A binder for this site on the Hpt protein has to cover greasy side chains without stranding the polar groups among them. The surface is mostly helical, and its leucine, isoleucine and methionine side chains lie near arginine and aspartate, whose charges are costly to bury without a partner.

The target sequence is: MSDRPVIDLEELLDNIGRDEQLADMLLERIQQDLPVRLATLRDALDRGDPEAAHQVSHPIKGALASVRAVEARECARNLDDAARTGDLATARACLPGLEQAAERLEAAIKARRARTS

The starting nanobody (VHH) sequence is: QVQLVESGGGLVQAGGSLRLSCAASGRTSSSFVLGWFRRAPGKEREFVATIIWDSGYTFYTDSVKGRFTISRDHAKNTVSLQMNSLRPEDTAVYYCAALSIYLINRPNAEAGYWGQGTRVTVSA

Backbone model:
């Protein structure tokens, strides 16, 4: 899979009636929300509280799926599955990958905004 | 921590109009939007229209585009649904909801705050 996009923009647009303004609003909102949610997730994992981690990671997974953030969604899914079952070691091991995917997502959103502003 | 109260339902003949109102109290996060869903007898709840509170951006299901208009009133903390050119298939209980923005186009009804519903009946 040599050309997997950070955001599957065509699928995102198809799911919202190809409304480009709405797509940009969703991307802007996740750009604003995700850093805060990741900090909360890190804190829960640092405390060793897998239920708290799951309550944060589950909505993160959903939001990333809704904006079609391919890599970040997969990372969030893996972390969420581990947190849901109480597997703290696995959840902690997933966090760096999720954070890196979130950084790539932010960069992709910024690049899109620069082209369309 | 959000309470939603609907009003304005009733009986109307096909081709007629109704205006639904939803009074919101409490505070929603920036990730929540206000909107209208409906449930026809024997069917699952379906999306009708949403509005993003701070920007005013609106989104409608295809079957109501051009006929229904959602609007907001910041001063009264209300959201309204103007329903024109009503058809018998619009008959349903209409619910006001506060939902995550990430559910705006395909709201799954389990996340958010919900009003009690107001019945709309459209006779042929």
């Amino acid at each position: 899979m040599s050309d997997r996009p950070v955001i599957d923009l065509e699928e995102l647009l198809d799911n919202i009636g190809r409304d480009e303004q709405l797509a940009d609003m969703l991307l802007e909102r996740i750009q604003q929300d995700l850093p805060v949610r990741l900090a909360t997730l890190r804190d829960a994992l640092d405390r060793g509280d897998p239920e708290a981690a799951h309550q944060v990671s589950h909505p993160i997974k959903g939001a990333l799926a809704s904006v079609r953030a391919v890599e970040a969604r997969e990372c969030a899914r893996n972390l969420d599955d581990a947190a849901r079952t109480g597997d703290l070691a696995t959840a902690r091991a997933c966090l760096p990958g999720l954070e890196q995917a979130a950084e790539r997502l932010e960069a992709a959103i910024k690049a899109r905004r620069a082209r369309t502003s | 921590q959000v309470q939603l109260v609907e009003s304005g339902g009733g009986l109307v003949q096909a081709g007629g109009s109704l205006r639904l109102s939803c009074a919101a109290s409490g505070r929603t996060s920036s990730s929540f939007v206000l909107g209208w869903f409906r449930r026809a007898p024997g069917k699952e709840r379906e999306f009708v229209a949403t509005i993003i509170w701070d920007s005013g951006y609106t989104f409608y299901t295809d079957s109501v585009k051009g006929r229904f208009t959602i609007s907001r009133d910041h001063a009264k903390n209300t959201v309204s649904l103007q329903m024109n050119s009503l058809r018998p298939e619009d008959t349903a209980v209409y619910y006001c909801a506060a939902l995550s923005i990430y559910l705006i186009n395909r709201p799954n009804a389990e996340a958010g705050y919900w009003g009690q519903g107001t019945r709309v009946t459209v006779s042929a």

Numbering runs sequentially along each chain and follows no antibody scheme. All structures and binding effects here are computed rather than measured, so they may be mistaken. Each candidate is made from, and compared with, the best design so far, called the template.

In the binder, Ser30 of CDR1 hydrogen-bonds through its backbone to target Arg29, while Tyr57 of CDR2 hydrogen-bonds to target Asp19 and rests against Gln21, Leu22 and Met25. Suppose S30E+Y57V is introduced: what happens to binding?

Predicted binding decreases, and the template stays. The candidate cannot be placed reliably on the target. Valine lacks tyrosine's reach and hydroxyl, a plausible cause, but either mutation could be responsible.

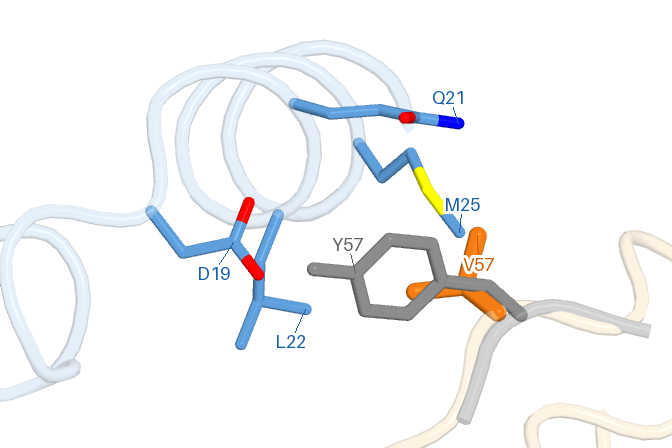
Y57V laid onto the template's pose, with the old side chain gray, the new one orange, and target Asp19, Gln21, Leu22 and Met25 blue. Throughout, dashed lines are the polar contacts of just the one model drawn; the discussion ignores those that don't recur across predictions.

Tyr102 in the binder's CDR3 lies against target Arg29, Ile30 and Ala63. It hydrogen-bonds to Asp33 and the backbone of Arg29 and Ile30, and its own backbone bonds to Ser66. Does Y102F compromise binding?

Yes, modelled binding is compromised, and no dependable bound structure emerges. Phenylalanine removes only the hydroxyl, which suggests that the ring needs its polar anchor here.

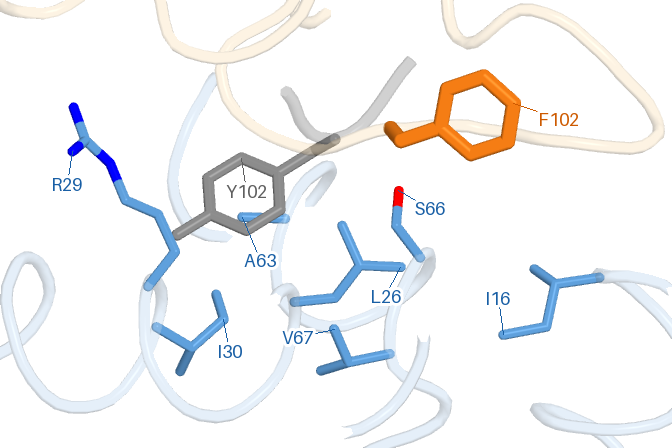
Y102F, with target residues including Arg29, Ile30, Ala63 and Ser66.

Binder Ala111, in CDR3, has no lasting contact with the target. Should A111D be expected to leave binding intact, or change it?

It is predicted to change it greatly for the better, and this candidate becomes the template. Asp111 just grazes target His58, while binder Asn105 stops leaning on target Ile16. A carboxylate may be attracted to histidine, though so light a contact does not explain so large a gain.

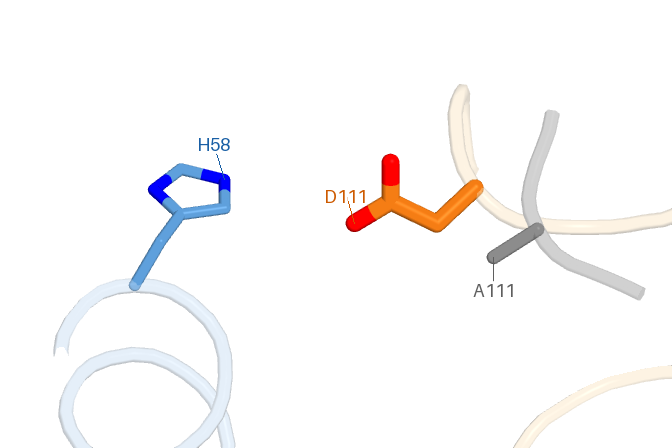
A111D, with target His58.

The binder's Asp111 now sits at the edge of target His58. Up, down or flat: where does binding go after D111S?

Far down, by prediction. Ser111 finds no regular partner, although binder Asn105 gains contact with target Asn15. Being small and polar is apparently not enough at position 111.

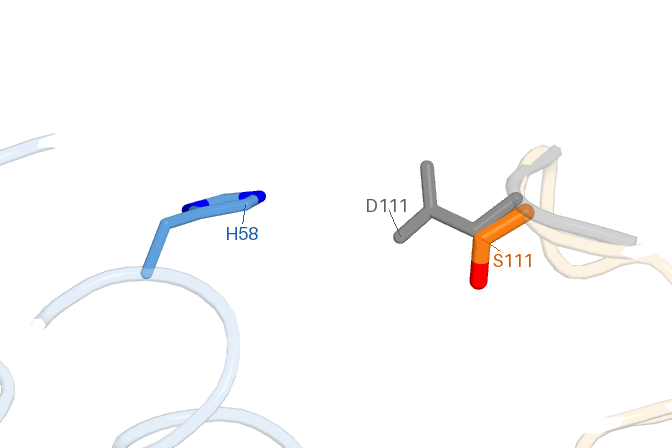
D111S, with target His58.

Ser55, in the binder's CDR2, only brushes target Met25. If S55V were made, would the result be a stronger or weaker binder?

Much weaker, as computed, so Ser55 stays. Val55 does settle against Met25, so the contacts do not explain the loss. Perhaps the position benefits from a hydroxyl, which valine lacks.

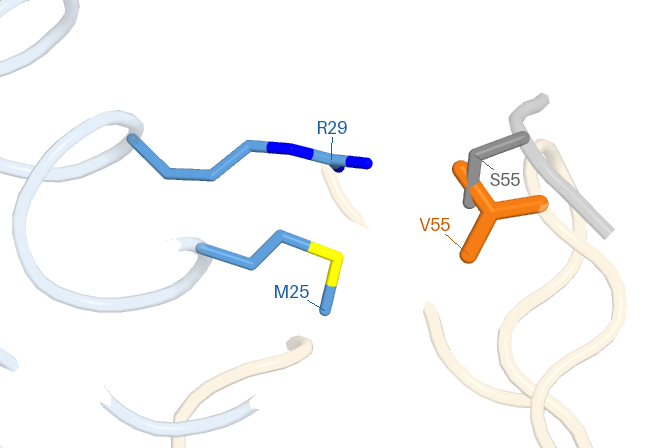
S55V, with target Met25 and Arg29.

Suppose D111N replaces the binder aspartate that grazes target His58. What happens to binding?

Predicted binding decreases sharply. Asn111 holds no steady contact with the target. Asparagine is close to aspartate in shape but neutral, so together with alanine and serine it points to negative charge as the useful property.

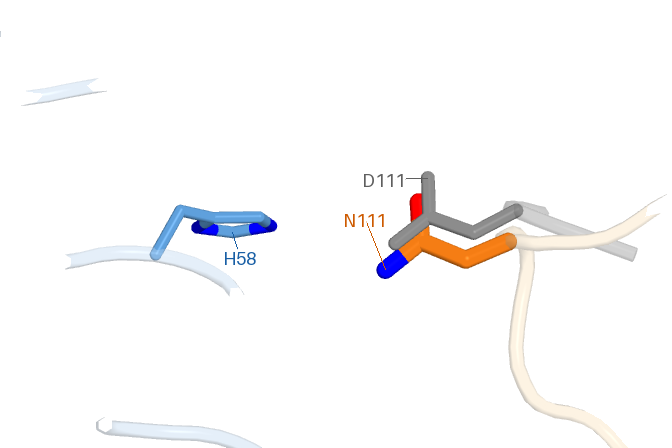
D111N, with target His58.

In the binder's CDR3, Ile101 rests on target Leu26 and Arg29, and Asp111 skims target His58. Does I101L+D111Y compromise binding?

Yes, severely, in the prediction, and the candidate's placement is uncertain. Losing the charge at position 111 could be enough, given the other substitutions there, so the effect of Leu101 remains unknown.

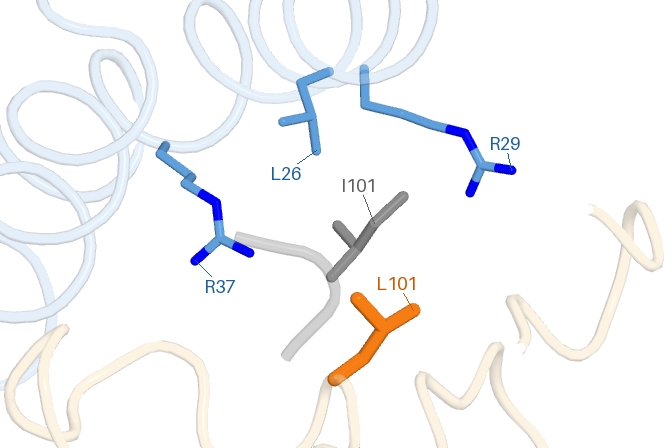
I101L laid onto the template's pose, with target Leu26, Arg29 and Arg37.

Binder Leu103, also in CDR3, makes only glancing contact with target Ser66. Should L103S leave binding intact, or change it?

The modelled change is for the better, and L103S joins A111D in the template. Ser103 has no persistent target contact, so no new interaction accounts for the gain. A greasy side chain with little to cover may be less suitable here than one that water solvates readily.

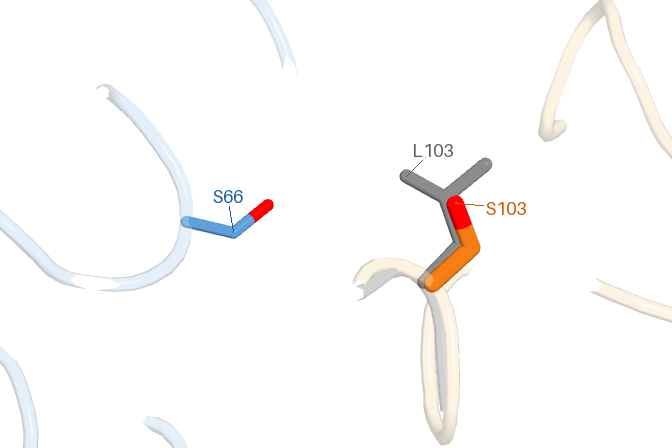
L103S, with target Ser66.

The binder's Ile52, in CDR2, lies against target Met25, and its Asn105, in CDR3, hydrogen-bonds to the backbone of target Asn15. Is binding up, down or flat after I52S+N105L?

Predicted binding is far down, with no trustworthy bound arrangement. Serine offers Met25 little hydrophobic surface, and leucine's side chain cannot form a hydrogen bond. Either loss, or both, could matter.

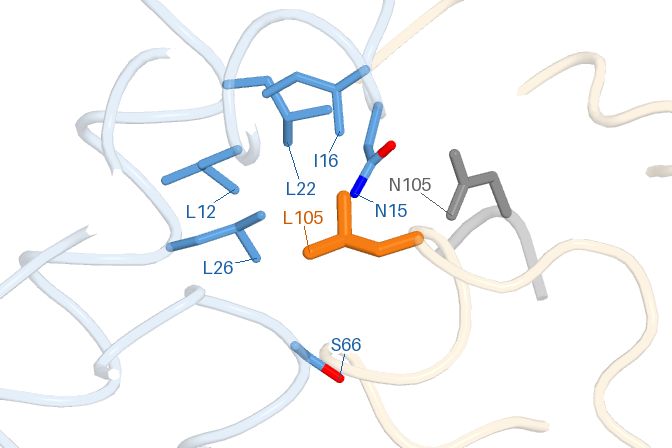
N105L, with target residues including Asn15, Ile16 and Leu22.

In the template's CDR3, Asn105 bonds to the backbone of target Asn15, and Glu110 hydrogen-bonds to target His58. Would N105L+E110G give a stronger or weaker binder?

A much weaker one is predicted. Leu105 trades the hydrogen bond for contact with target Ile16, Gly110 has no steady partner, and binder Ile104 leaves target Leu22. Binder Ser30 gains a backbone bond to target Arg29, and binder Phe59 meets target Asp19. These gains seem not to repay the lost interactions, though the two mutations cannot be judged separately.

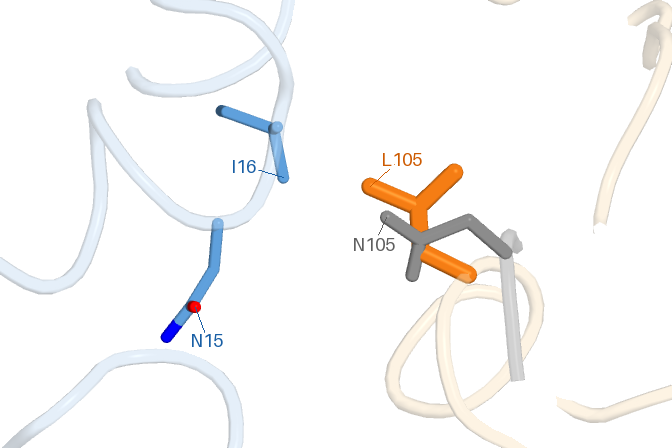
N105L, with target Asn15 and Ile16.

Suppose S55D is introduced where the binder's serine lightly touches target Met25. What happens to binding?

Computed binding decreases. Asp55 touches Met25 just as lightly, so the contacts offer no explanation. A charge may be poorly accommodated beside methionine's nonpolar side chain.

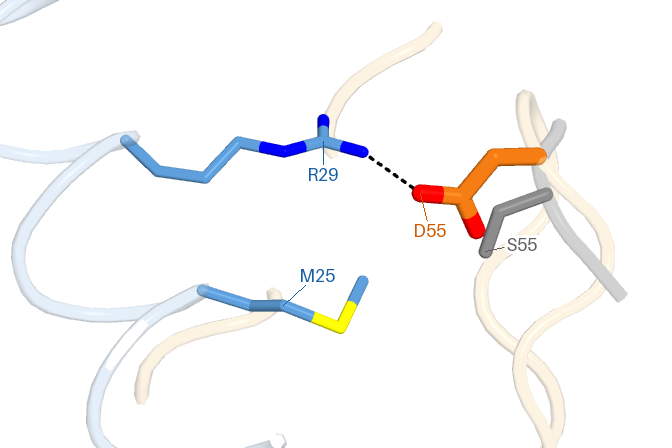
S55D, with target Met25 and Arg29.

Ile104, in the binder's CDR3, sits against target Leu22. Does I104L compromise binding?

No, predicted binding is about the same, and the template keeps Ile104. Leu104 holds on to Leu22 and also reaches target Leu26. The two isomers probably cover this hydrophobic patch about equally well.

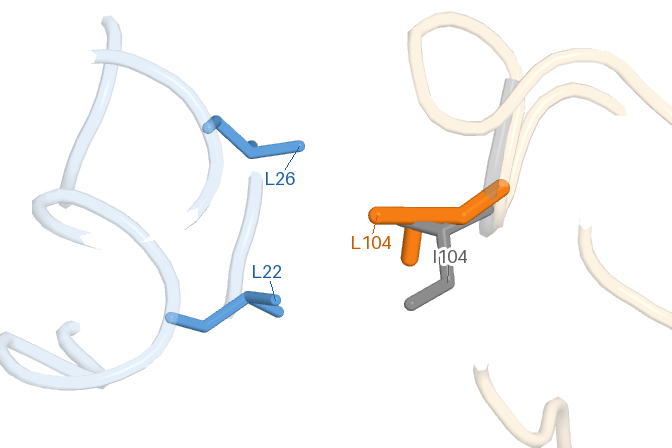
I104L, with target Leu22 and Leu26.

Binder Ser55 brushes target Met25, while binder Ser103 has no regular partner. Should S55T+S103D leave binding intact, or change it?

It is expected to change it for the better, and both mutations enter the template. Thr55 nestles against Met25, and Asp103 just reaches target Ser66. Threonine may supply the packing seen with valine while keeping serine's neutral hydroxyl, and aspartate keeps position 103 polar. Neither is tested alone, so neither can take the credit.

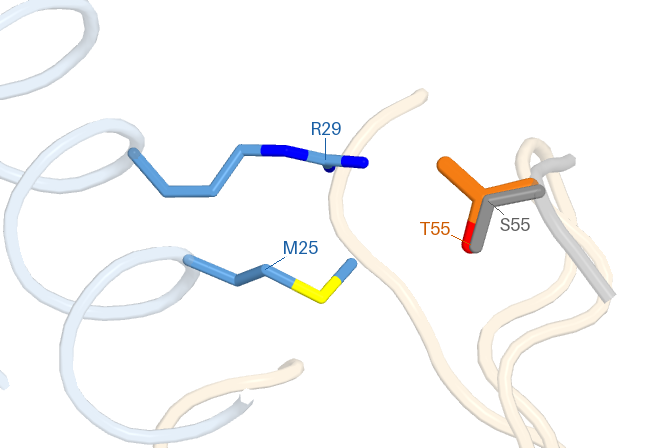
S55T, with target Met25 and Arg29.

Binder Tyr57 bonds to target Asp19 and lies against it, Gln21, Leu22 and Met25. Binder Tyr102 keeps its hydrogen bonds and contacts target Arg29, Ile30, Ala63 and Val67. Up, down or flat: where does binding go after Y57D+Y102R?

Steeply down, as modelled, and no reliable pose is found. Both rings give way to charges that could be repelled, Asp57 by target Asp19 and Arg102 by target Arg29, but their shares of the loss are unknown.

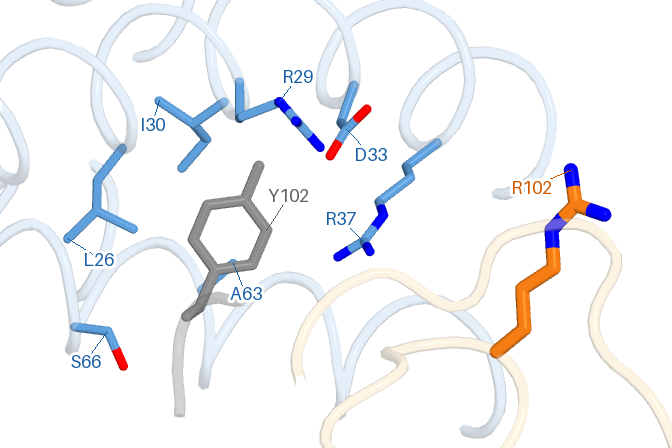
Y102R laid onto the template's pose, with target residues including Arg29, Ile30 and Asp33.

Binder Tyr57 spans target Gln21, Leu22 and Met25 and hydrogen-bonds to Asp19. If Y57N alone were made, would the binder be stronger or weaker?

Much weaker, by prediction, and its position on the target is unresolved. Asparagine can hydrogen-bond but, like valine and aspartate, is probably too short to replace the ring's broad coverage.

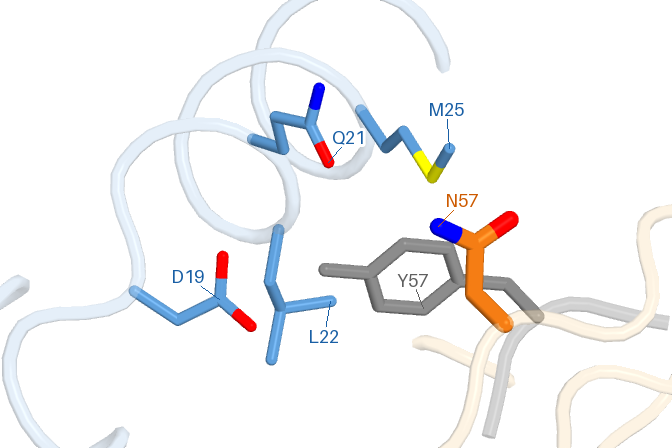
Y57N, with target Asp19, Gln21, Leu22 and Met25.

The best design overall carries S55T+L103D+A111D relative to the start. It is predicted to bind far better, and its interface is modelled with confidence.

Its sequence is: QVQLVESGGGLVQAGGSLRLSCAASGRTSSSFVLGWFRRAPGKEREFVATIIWDTGYTFYTDSVKGRFTISRDHAKNTVSLQMNSLRPEDTAVYYCAALSIYDINRPNAEDGYWGQGTRVTVSA

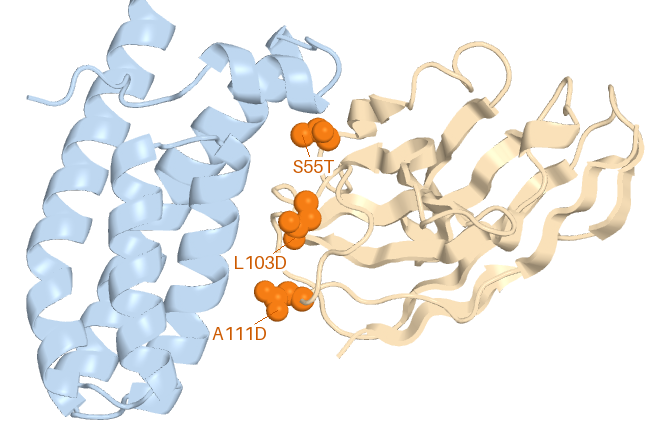
The whole final complex, with the target pale blue, the binder pale orange and the side chains that differ from the start as orange spheres.

The predictions favor a binder built around Tyr57 and Tyr102, each pairing a ring for packing with a hydroxyl for hydrogen bonding. Around them, binder Ile52, Phe59, Ile101 and Ile104 cover the target's Ile16, Leu22, Met25 and Leu26, and leucine serves about as well at binder position 104. Binder Asp54 forms a salt bridge with target Arg29, and binder Asn105 bonds to the backbone of target Asn15. The case for binder positions 52, 54, 59, 101 and 105 rests on modelled contacts or paired mutations, so it is less certain.

At the binder's margins, the predictions strongly favor aspartate at 111, and they lean toward a polar residue at 103 and a small, neutral, hydroxyl-bearing one at 55. They argue against replacing either tyrosine, neutralizing position 111, putting valine or aspartate at 55, or stripping the polar side chains from 105 and 110 together.